Biochemist: Which surface does the binder cover? The target is a RelE/ParE family toxin from Gemmataceae: MTHRFLPQARAEFDRAVDWYDAQQPPMGDDFINEVYATVQRMVGGPQAFPRANRPPAGREVCVAKVHRFEYLVYYEVTATELLILCVTHGKRGRHPWRQRLP

The starting design is a 93-residue minibinder: MTLEEIEQSYFRTLMAEALSDADFELKEFKEEVKNKSKEAKKAYKEMKKRFDKTAKRFEKIKDTASGAELEKMFDEHSEYDKELDKAVDKYAQ

Computed backbone of the complex, before any changes:
């Protein structure tokens, strides 16, 4: 099963990488590695992570915490791919996955 | 780019995105309480008033505030977001 970042999620991911690298290199690389490790757990076992609250009818979205970092990855498993909806800071009280669903 | 400039840019973007997300939720909340109790409509109006105050302050300072001030604003707004979520859960379906 392949994975794909929405453009907005990719931008969020790239910005976080730059932020961590600016704090203390090579933390940007460490963040990249932890996000991809998290994605591998998603594809290896799609029930590995809790479901997001209040999904639209017929949709199933899950949320994974990136190990070591204060970031969350929201994703949807479709028949053909794992779609990464947002890569958002864990301190946010709301995360923008609902408005990003097709 | 200096470390301070990176911090300013990062938290400015995080704060702008958080406000955009809250604005989206408030528009949905408004529609959900439209035909509900006076109490539900009052909850919406209070959350909207607080949002507008924060959005106005952000627009005033976003280009001149320190990274630390923007981080503090972002942290404070995350508490607002949690309160908005609770209000939506209580008064909307």
């Amino acid at each position: 099963m392949t994975h794909r970042f929405l453009p907005q999620a990719r931008a969020e991911f790239d910005r976080a990488v730059d932020w961590y690298d600016a704090q203390q290199p090579p933390m940007g690389d460490d963040f990249i590695n932890e996000v991809y490790a998290t994605v591998q757990r998603m594809v290896g076992g799609p029930q590995a992570f809790p479901r997001a609250n209040r999904p639209p009818a017929g949709r199933e979205v899950c949320v994974a915490k990136v190990h070591r970092f204060e970031y969350l990855v929201y994703y949807e498993v479709t028949a053909t791919e794992l779609l990464i909806l947002c890569v958002t800071h864990g301190k946010r009280g709301r995360h923008p996955w609902r408005q990003r669903l097709p | 780019m200096t470390l301070e400039e990176i911090e300013q840019s990062y938290f400015r973007t995080l704060m702008a995105e958080a406000l955009s997300d809250a604005d989206f939720e408030l528009k949905e909340f408004k529609e959900e309480v439209k035909n509900k109790s006076k109490e539900a409509k009052k909850a919406y109006k209070e959350m909207k008033k607080r949002f507008d105050k924060t959005a106005k302050r952000f627009e005033k300072i976003k280009d001149t505030a320190s990274g630390a001030e923007l981080e503090k604003m972002f942290d404070e707004h995350s508490e607002y977001d949690k309160e908005l979520d609770k209000a939506v859960d209580k008064y909307a379906q």

Structural biologist: The binder's first and third helices lie against a target helix carrying R15 and W19, and a basic stretch running from H89 to Q99. All structures and outcomes here are computed, not measured. Mutations are always in the binder, and the partners I name belong to the target. Each mutant is built on the incumbent, the best design so far.

Biochemist: Take L14Q+D21H in helix 1. L14 rests on target H89, while D21 salt-bridges R92, hydrogen-bonds Q99 and touches R94 and P96. Would this mutant bind better or worse than the starting design?

Structural biologist: Worse, in the prediction, with no reliable placement on the target. Losing either the greasy contact or the acid among arginines could be responsible.

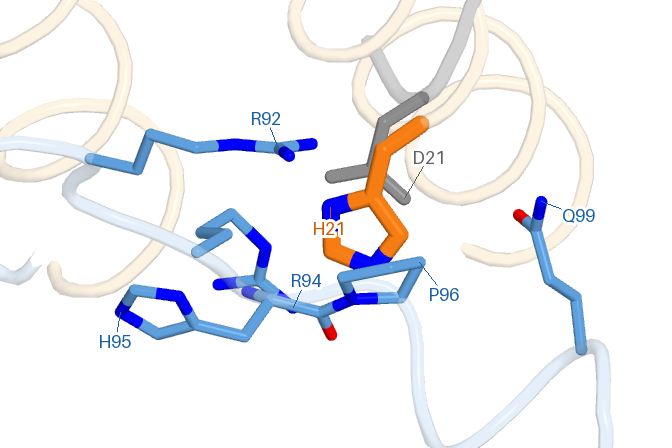
D21H near target R92, R94, P96 and Q99, with the old side chain gray, the new one orange and target residues blue. Here and below, any dashes link polar atoms that lie close in one sampled model; the discussion ignores those that don't recur across predictions.

Biochemist: In F11H+E25S+D85S, F11 lies against target W19, E25 pairs with R94, and D85, in helix 3, grazes R94. True or false: binding changes very little.

Structural biologist: False; predicted binding deteriorates, and the docking becomes uncertain. Removing acids from a basic patch may hurt, as may giving the tryptophan a more polar neighbor.

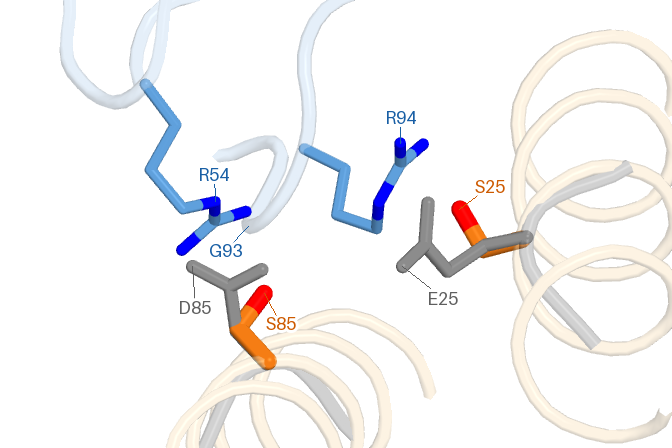
E25S and D85S, overlaid on the earlier pose, near target R54, G93 and R94.

Biochemist: Does R12K+D23E+S78D do anything to binding? Only S78, in helix 3, has a steady partner, touching target K91 and hydrogen-bonding its backbone.

Structural biologist: Yes, it is predicted to weaken it, leaving no dependable pose. The other swaps are conservative, so I suspect aspartate suits that backbone contact poorly.

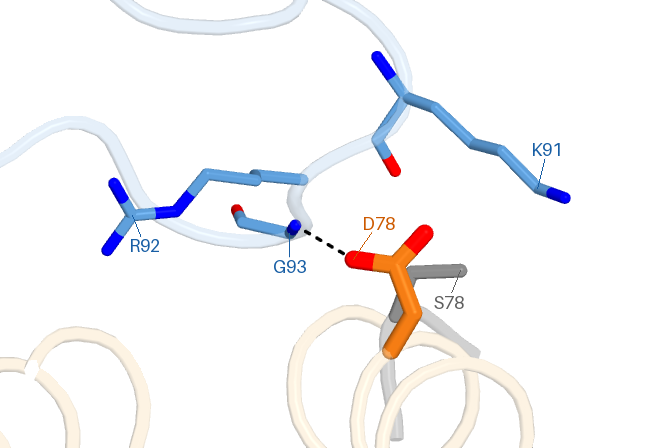
S78D beside target K91, R92 and G93.

Biochemist: Rank E28T+F74L against the incumbent. E28 brushes target R98, and F74, in helix 3, lies across H89, K91 and R92.

Structural biologist: The incumbent is predicted to bind more strongly. The mutant has no clear binding mode, and either change could be the cause.

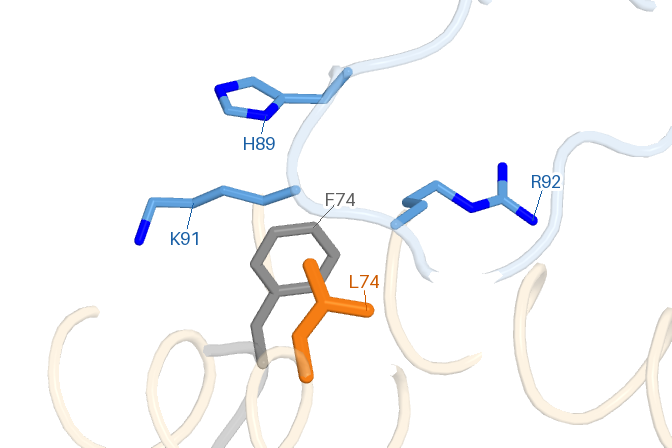
F74L with target H89, K91 and R92.

Biochemist: Is binding impaired by F74L alone, replacing that same ring?

Structural biologist: Yes, impaired in the prediction, and again the pose is unresolved. With these neighbors, leucine perhaps cannot replace the ring's broad contact.

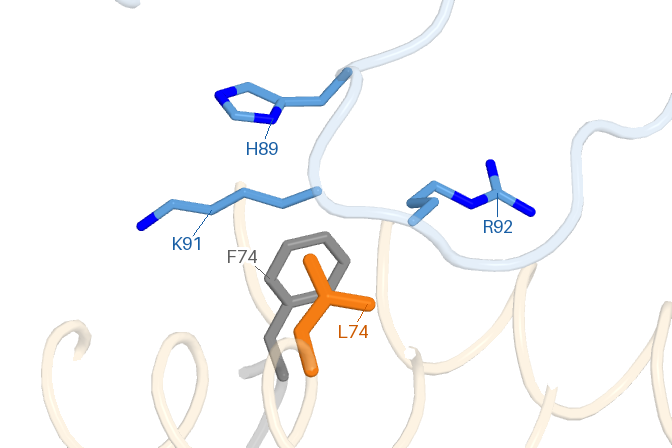
F74L next to target H89, K91 and R92.

Biochemist: How does E7N+F11M+F24D change affinity? E7 and F11 both touch target W19, and F24 leans on Q99.

Structural biologist: It probably lowers it sharply; no convincing complex emerges. Aromatic packing is given up at both ends of helix 1, which may explain it.

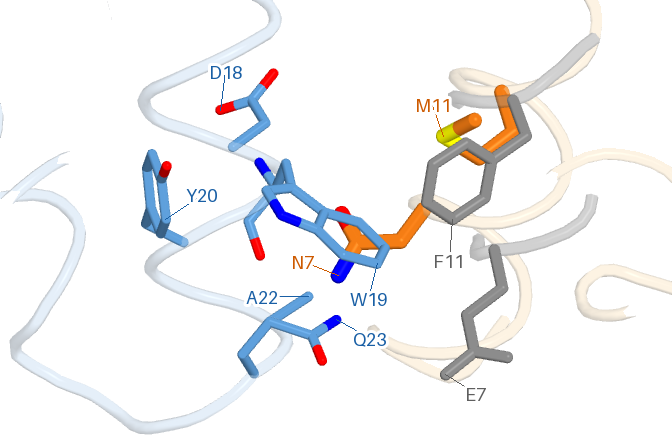
E7N and F11M, overlaid on the earlier pose, around target W19, Y20 and Q23.

Biochemist: Better or worse with E25W+E28Y+F74E? E25 pairs with target R94, E28 skims R98, and F74 covers H89, K91 and R92.

Structural biologist: Far worse, as modelled, without a trustworthy pose. Bulky rings replace acids near arginines while a charge replaces a packing residue, and any of these might be costly.

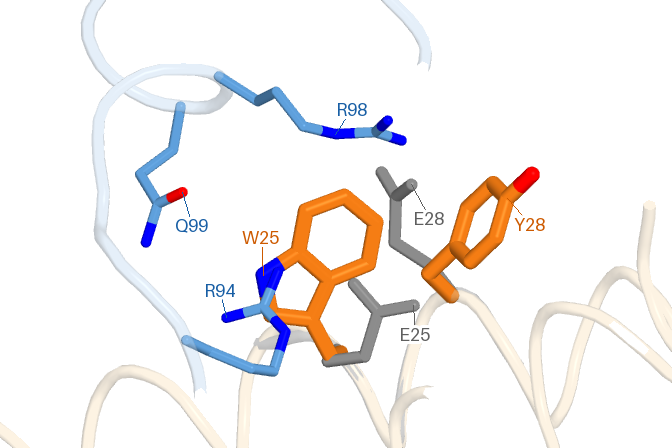
E25W and E28Y, overlaid on the earlier pose, near target R94, R98 and Q99.

Biochemist: D21V+E25T+D85E alters the salt-bridge partners of target R92 and R94, plus an acid just reaching R94. True or false: binding hardly changes.

Structural biologist: False; predicted binding deteriorates badly, and the placement is uncertain. Neutralizing positions 21 and 25 plausibly matters, though D85E may contribute.

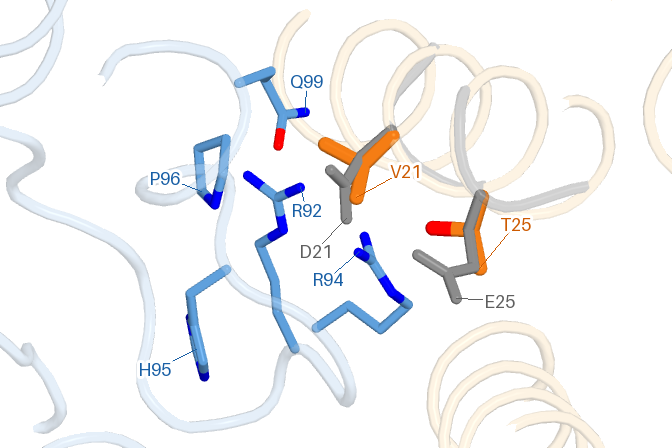
D21V and E25T, overlaid on the earlier pose, by target R92, R94 and Q99.

Biochemist: Does Y10F+A18V+K82R do anything? Y10 touches target R15 and W19 and hydrogen-bonds Y71, A18 just reaches R92, and K82 has no regular partner.

Structural biologist: Not really; it is predicted to be neutral, so the incumbent stays. F10 keeps only W19, and D21 leaves P96. However, V18 meets R92, and R82 touches G93 and hydrogen-bonds the K91 backbone. Gains may offset losses.

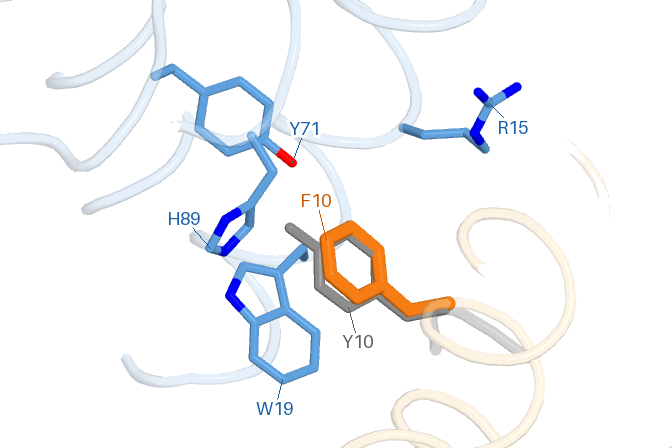
Y10F among target R15, W19, Y71 and H89.

Biochemist: Rank I6M+H77N against the incumbent. I6, early in helix 1, touches target A22; H77, in helix 3, has no lasting contact.

Structural biologist: The mutant appears stronger in the prediction and becomes the incumbent. M6 still touches A22 and N77 has no steady partner, so the contacts don't explain the gain.

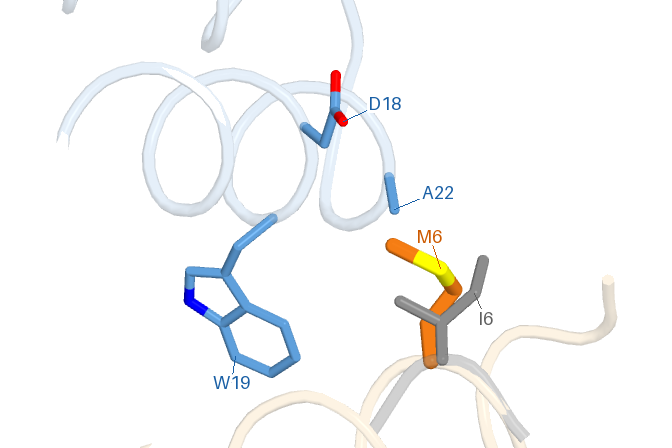
I6M near target D18, W19 and A22.

Biochemist: Is binding impaired by D21N+D75K+D89E? D21 now salt-bridges target R92 and R94; in helix 3, D75 pairs with K91 and D89 with R54.

Structural biologist: Yes, severely, by the prediction, and no credible pose remains. D21N removes a charge and D75K sets lysine against lysine, both likely unwelcome on this positive surface.

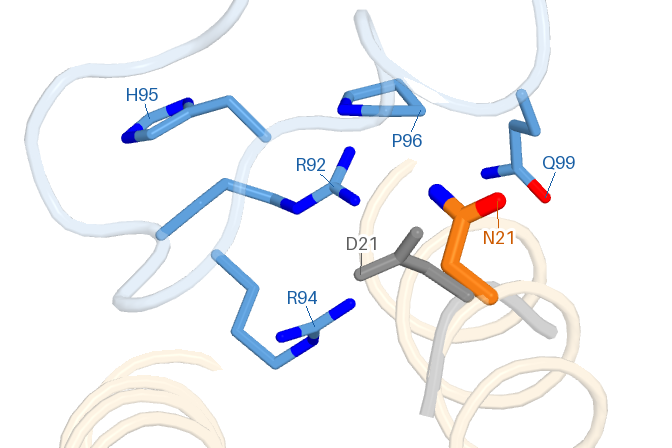
D21N, overlaid on the earlier pose, near target R92, R94 and Q99.

Biochemist: How does A18W change affinity? The alanine only grazes target R92.

Structural biologist: It probably lowers it. W18 also merely grazes R92. Binder E25 gains a salt bridge to R98, but D21 loses its bridge to R94 and S78 its bond to the K91 backbone. The bulk seems to disturb neighboring contacts while adding little.

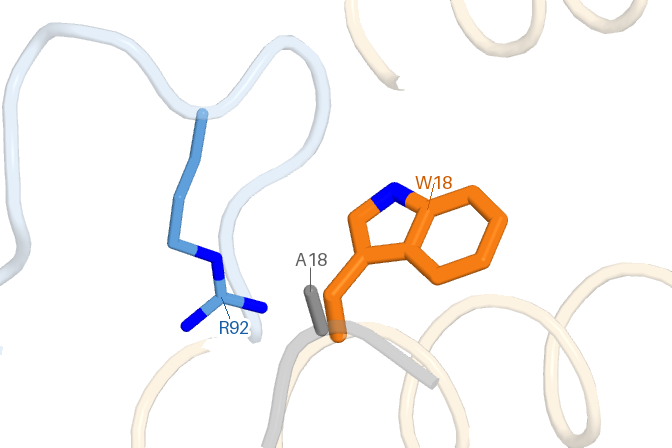
A18W beside target R92.

Biochemist: Now F74L with M6 and N77 present. The ring still spans target H89, K91 and R92. Better or worse?

Structural biologist: Far better, as predicted, making this the incumbent. L74 touches only K91, but binder E17 and A18 now pack against R92, and F24 against R98. Y10 loses R15, and D21 and E25 lose contacts with R94. The smaller residue may let the helices settle differently. Since the same mutation hurt earlier, its effect appears to depend on I6M, H77N or both; position 77 is just one turn away.

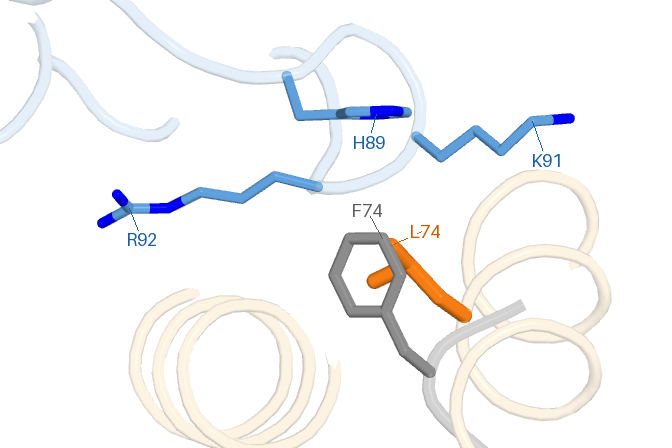
F74L alongside target H89, K91 and R92.

Biochemist: In A18L+F24P+E25V, A18 touches target R92, F24 touches R98 and Q99, and E25 now bridges R54 and R98. True or false: little changes.

Structural biologist: False; predicted binding falls steeply, with no settled pose. Proline probably disrupts helix 1, and valine cannot form those salt bridges.

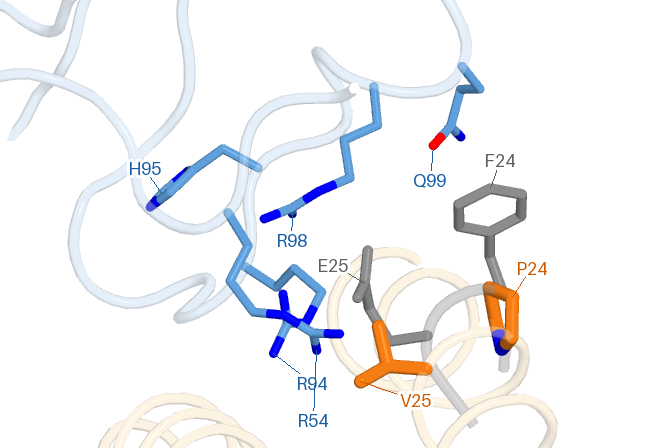
E25V and F24P near target R54, H95, R98 and Q99.

Biochemist: Does D85E do anything? D85 now hydrogen-bonds target N53 and H95 and salt-bridges R54.

Structural biologist: Yes, it greatly weakens predicted binding. E85 keeps N53 but trades R54 and H95 for a bridge to R94. Binder D81 swaps its bond to the R94 backbone for one to H95, and F24 and E25 stop packing on R98, although Y10 regains R15. The charge is unchanged, so the extra length probably spoils the fit.

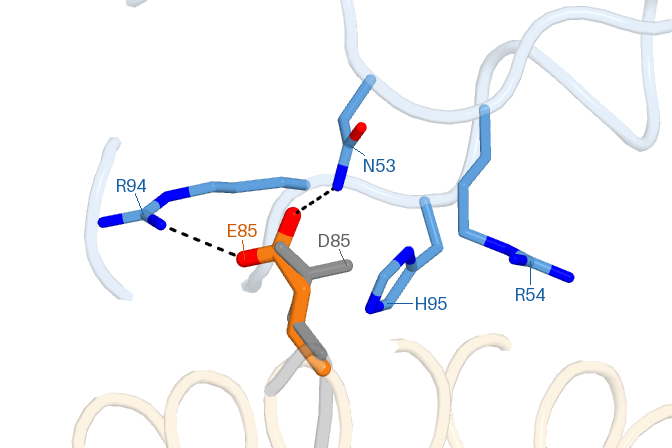
D85E among target N53, R54, R94 and H95.

Biochemist: Rank T13R+A18F+E25L against the incumbent. T13 touches target R15, A18 touches R92, and E25 pairs with R54 and R98.

Structural biologist: The incumbent is predicted to be much stronger; the mutant cannot be placed reliably. Arginine facing arginine, crowding at 18 and the lost acid are all plausible causes.

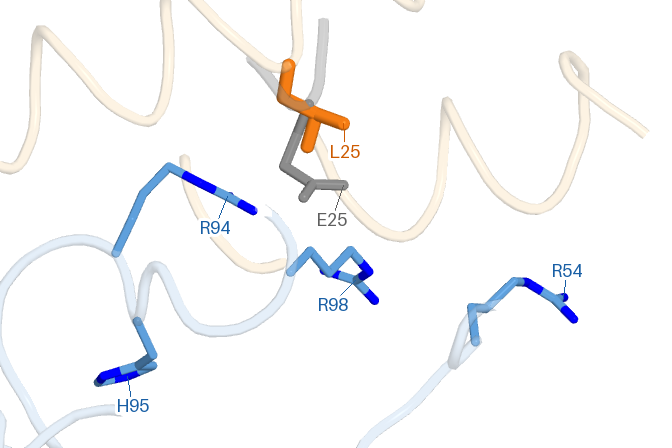
E25L near target R54, R94, H95 and R98.

Biochemist: Is binding impaired by F24Y+K38P+M47E? F24 lies against target R98 and Q99; K38 and M47, in helix 2, have no steady target partners.

Structural biologist: Yes, heavily, in the prediction. Y24 retains only Q99, E25 stops packing against R98, and D81 leaves G93. P38 and E47 gain no partners but might destabilize the binder's fold, so I can't single out the tyrosine.

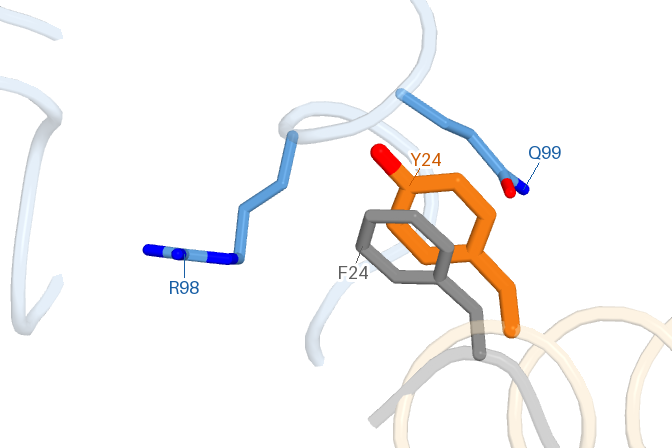
F24Y beside target R98 and Q99.

Biochemist: How does E17Q+E25T+L74K change affinity? E17 bridges target R15 and R92 but sits near the like-charged E12. E25 bridges R54 and R98, and L74 touches K91.

Structural biologist: It probably lowers it a great deal, and the pose is undetermined. Any relief near target E12 is presumably outweighed by the missing acids and a lysine facing K91.

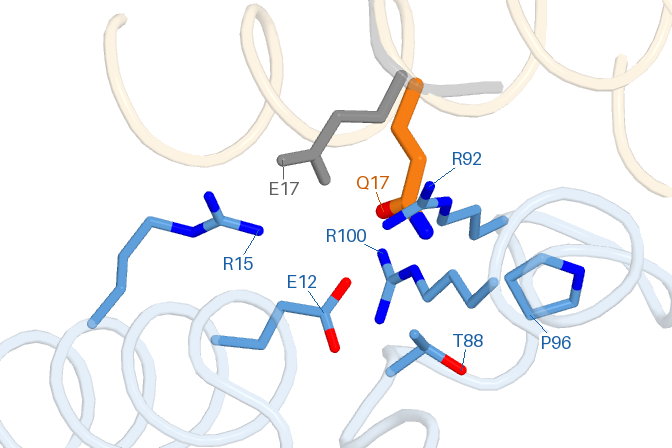
E17Q, overlaid on the earlier pose, near target E12, R15 and R92.

Biochemist: Better or worse with E7K+S20L+D89T? E7 touches target W19, S20 brushes Q99, and D89 hydrogen-bonds N53 and salt-bridges R54.

Structural biologist: Better, in the prediction, so it becomes the incumbent. K7 still touches W19, L20 has no steady partner, and T89 only skims R54. Elsewhere, N77 gains a hydrogen bond to the K91 backbone, and E17 moves away from target E12. Those shifts may outweigh the lost bridge, but no single mutation can be credited.

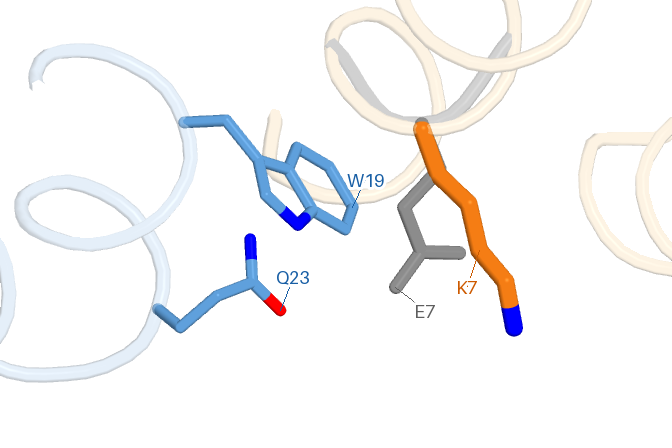
E7K near target W19 and Q23.

Biochemist: Which design is best overall?

Structural biologist: That one, carrying I6M+E7K+S20L+F74L+H77N+D89T: MTLEEMKQSYFRTLMAEALLDADFELKEFKEEVKNKSKEAKKAYKEMKKRFDKTAKRFEKIKDTASGAELEKMLDENSEYDKELDKAVTKYAQ

Its interface is confidently modelled, and it is predicted to bind far better than the start.

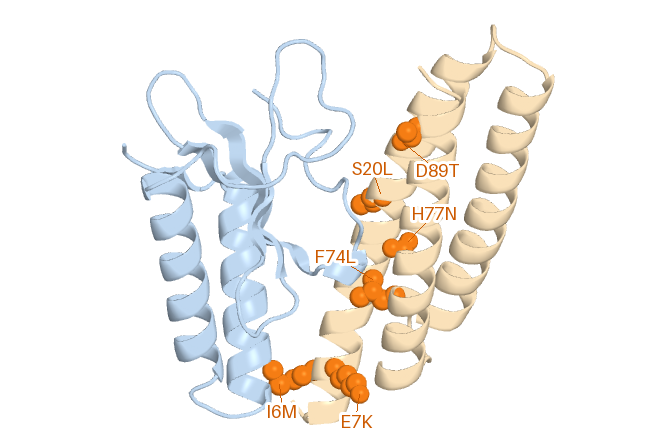
The final complex, with the target pale blue, the binder pale orange and side chains differing from the start as orange spheres.

Biochemist: So what does this target want from a binder?

Structural biologist: The predictions favor acids facing its basic residues: binder E17 at R15 and R92, D21 at R92, E25 at R54 and R98, and D75 at K91. Most of that evidence comes from combined mutations, and the acid at 89 appears dispensable. At 85, short aspartate is clearly favored over glutamate for engaging N53, R54 and H95.

Packing comes from binder M6 on A22, aromatic Y10 and F11 on W19, L14 on H89, and F24 on R98 and Q99. Leucine at 74 is favored against K91, but only in the background with M6 and N77, and polar N77 and D81 hold the target's backbone from K91 to R94.

The predictions argue for avoiding bulk at 18, prolines within helices, loss of the central acids, and positive charges at 13, 74 or 75, where they would face the target's own.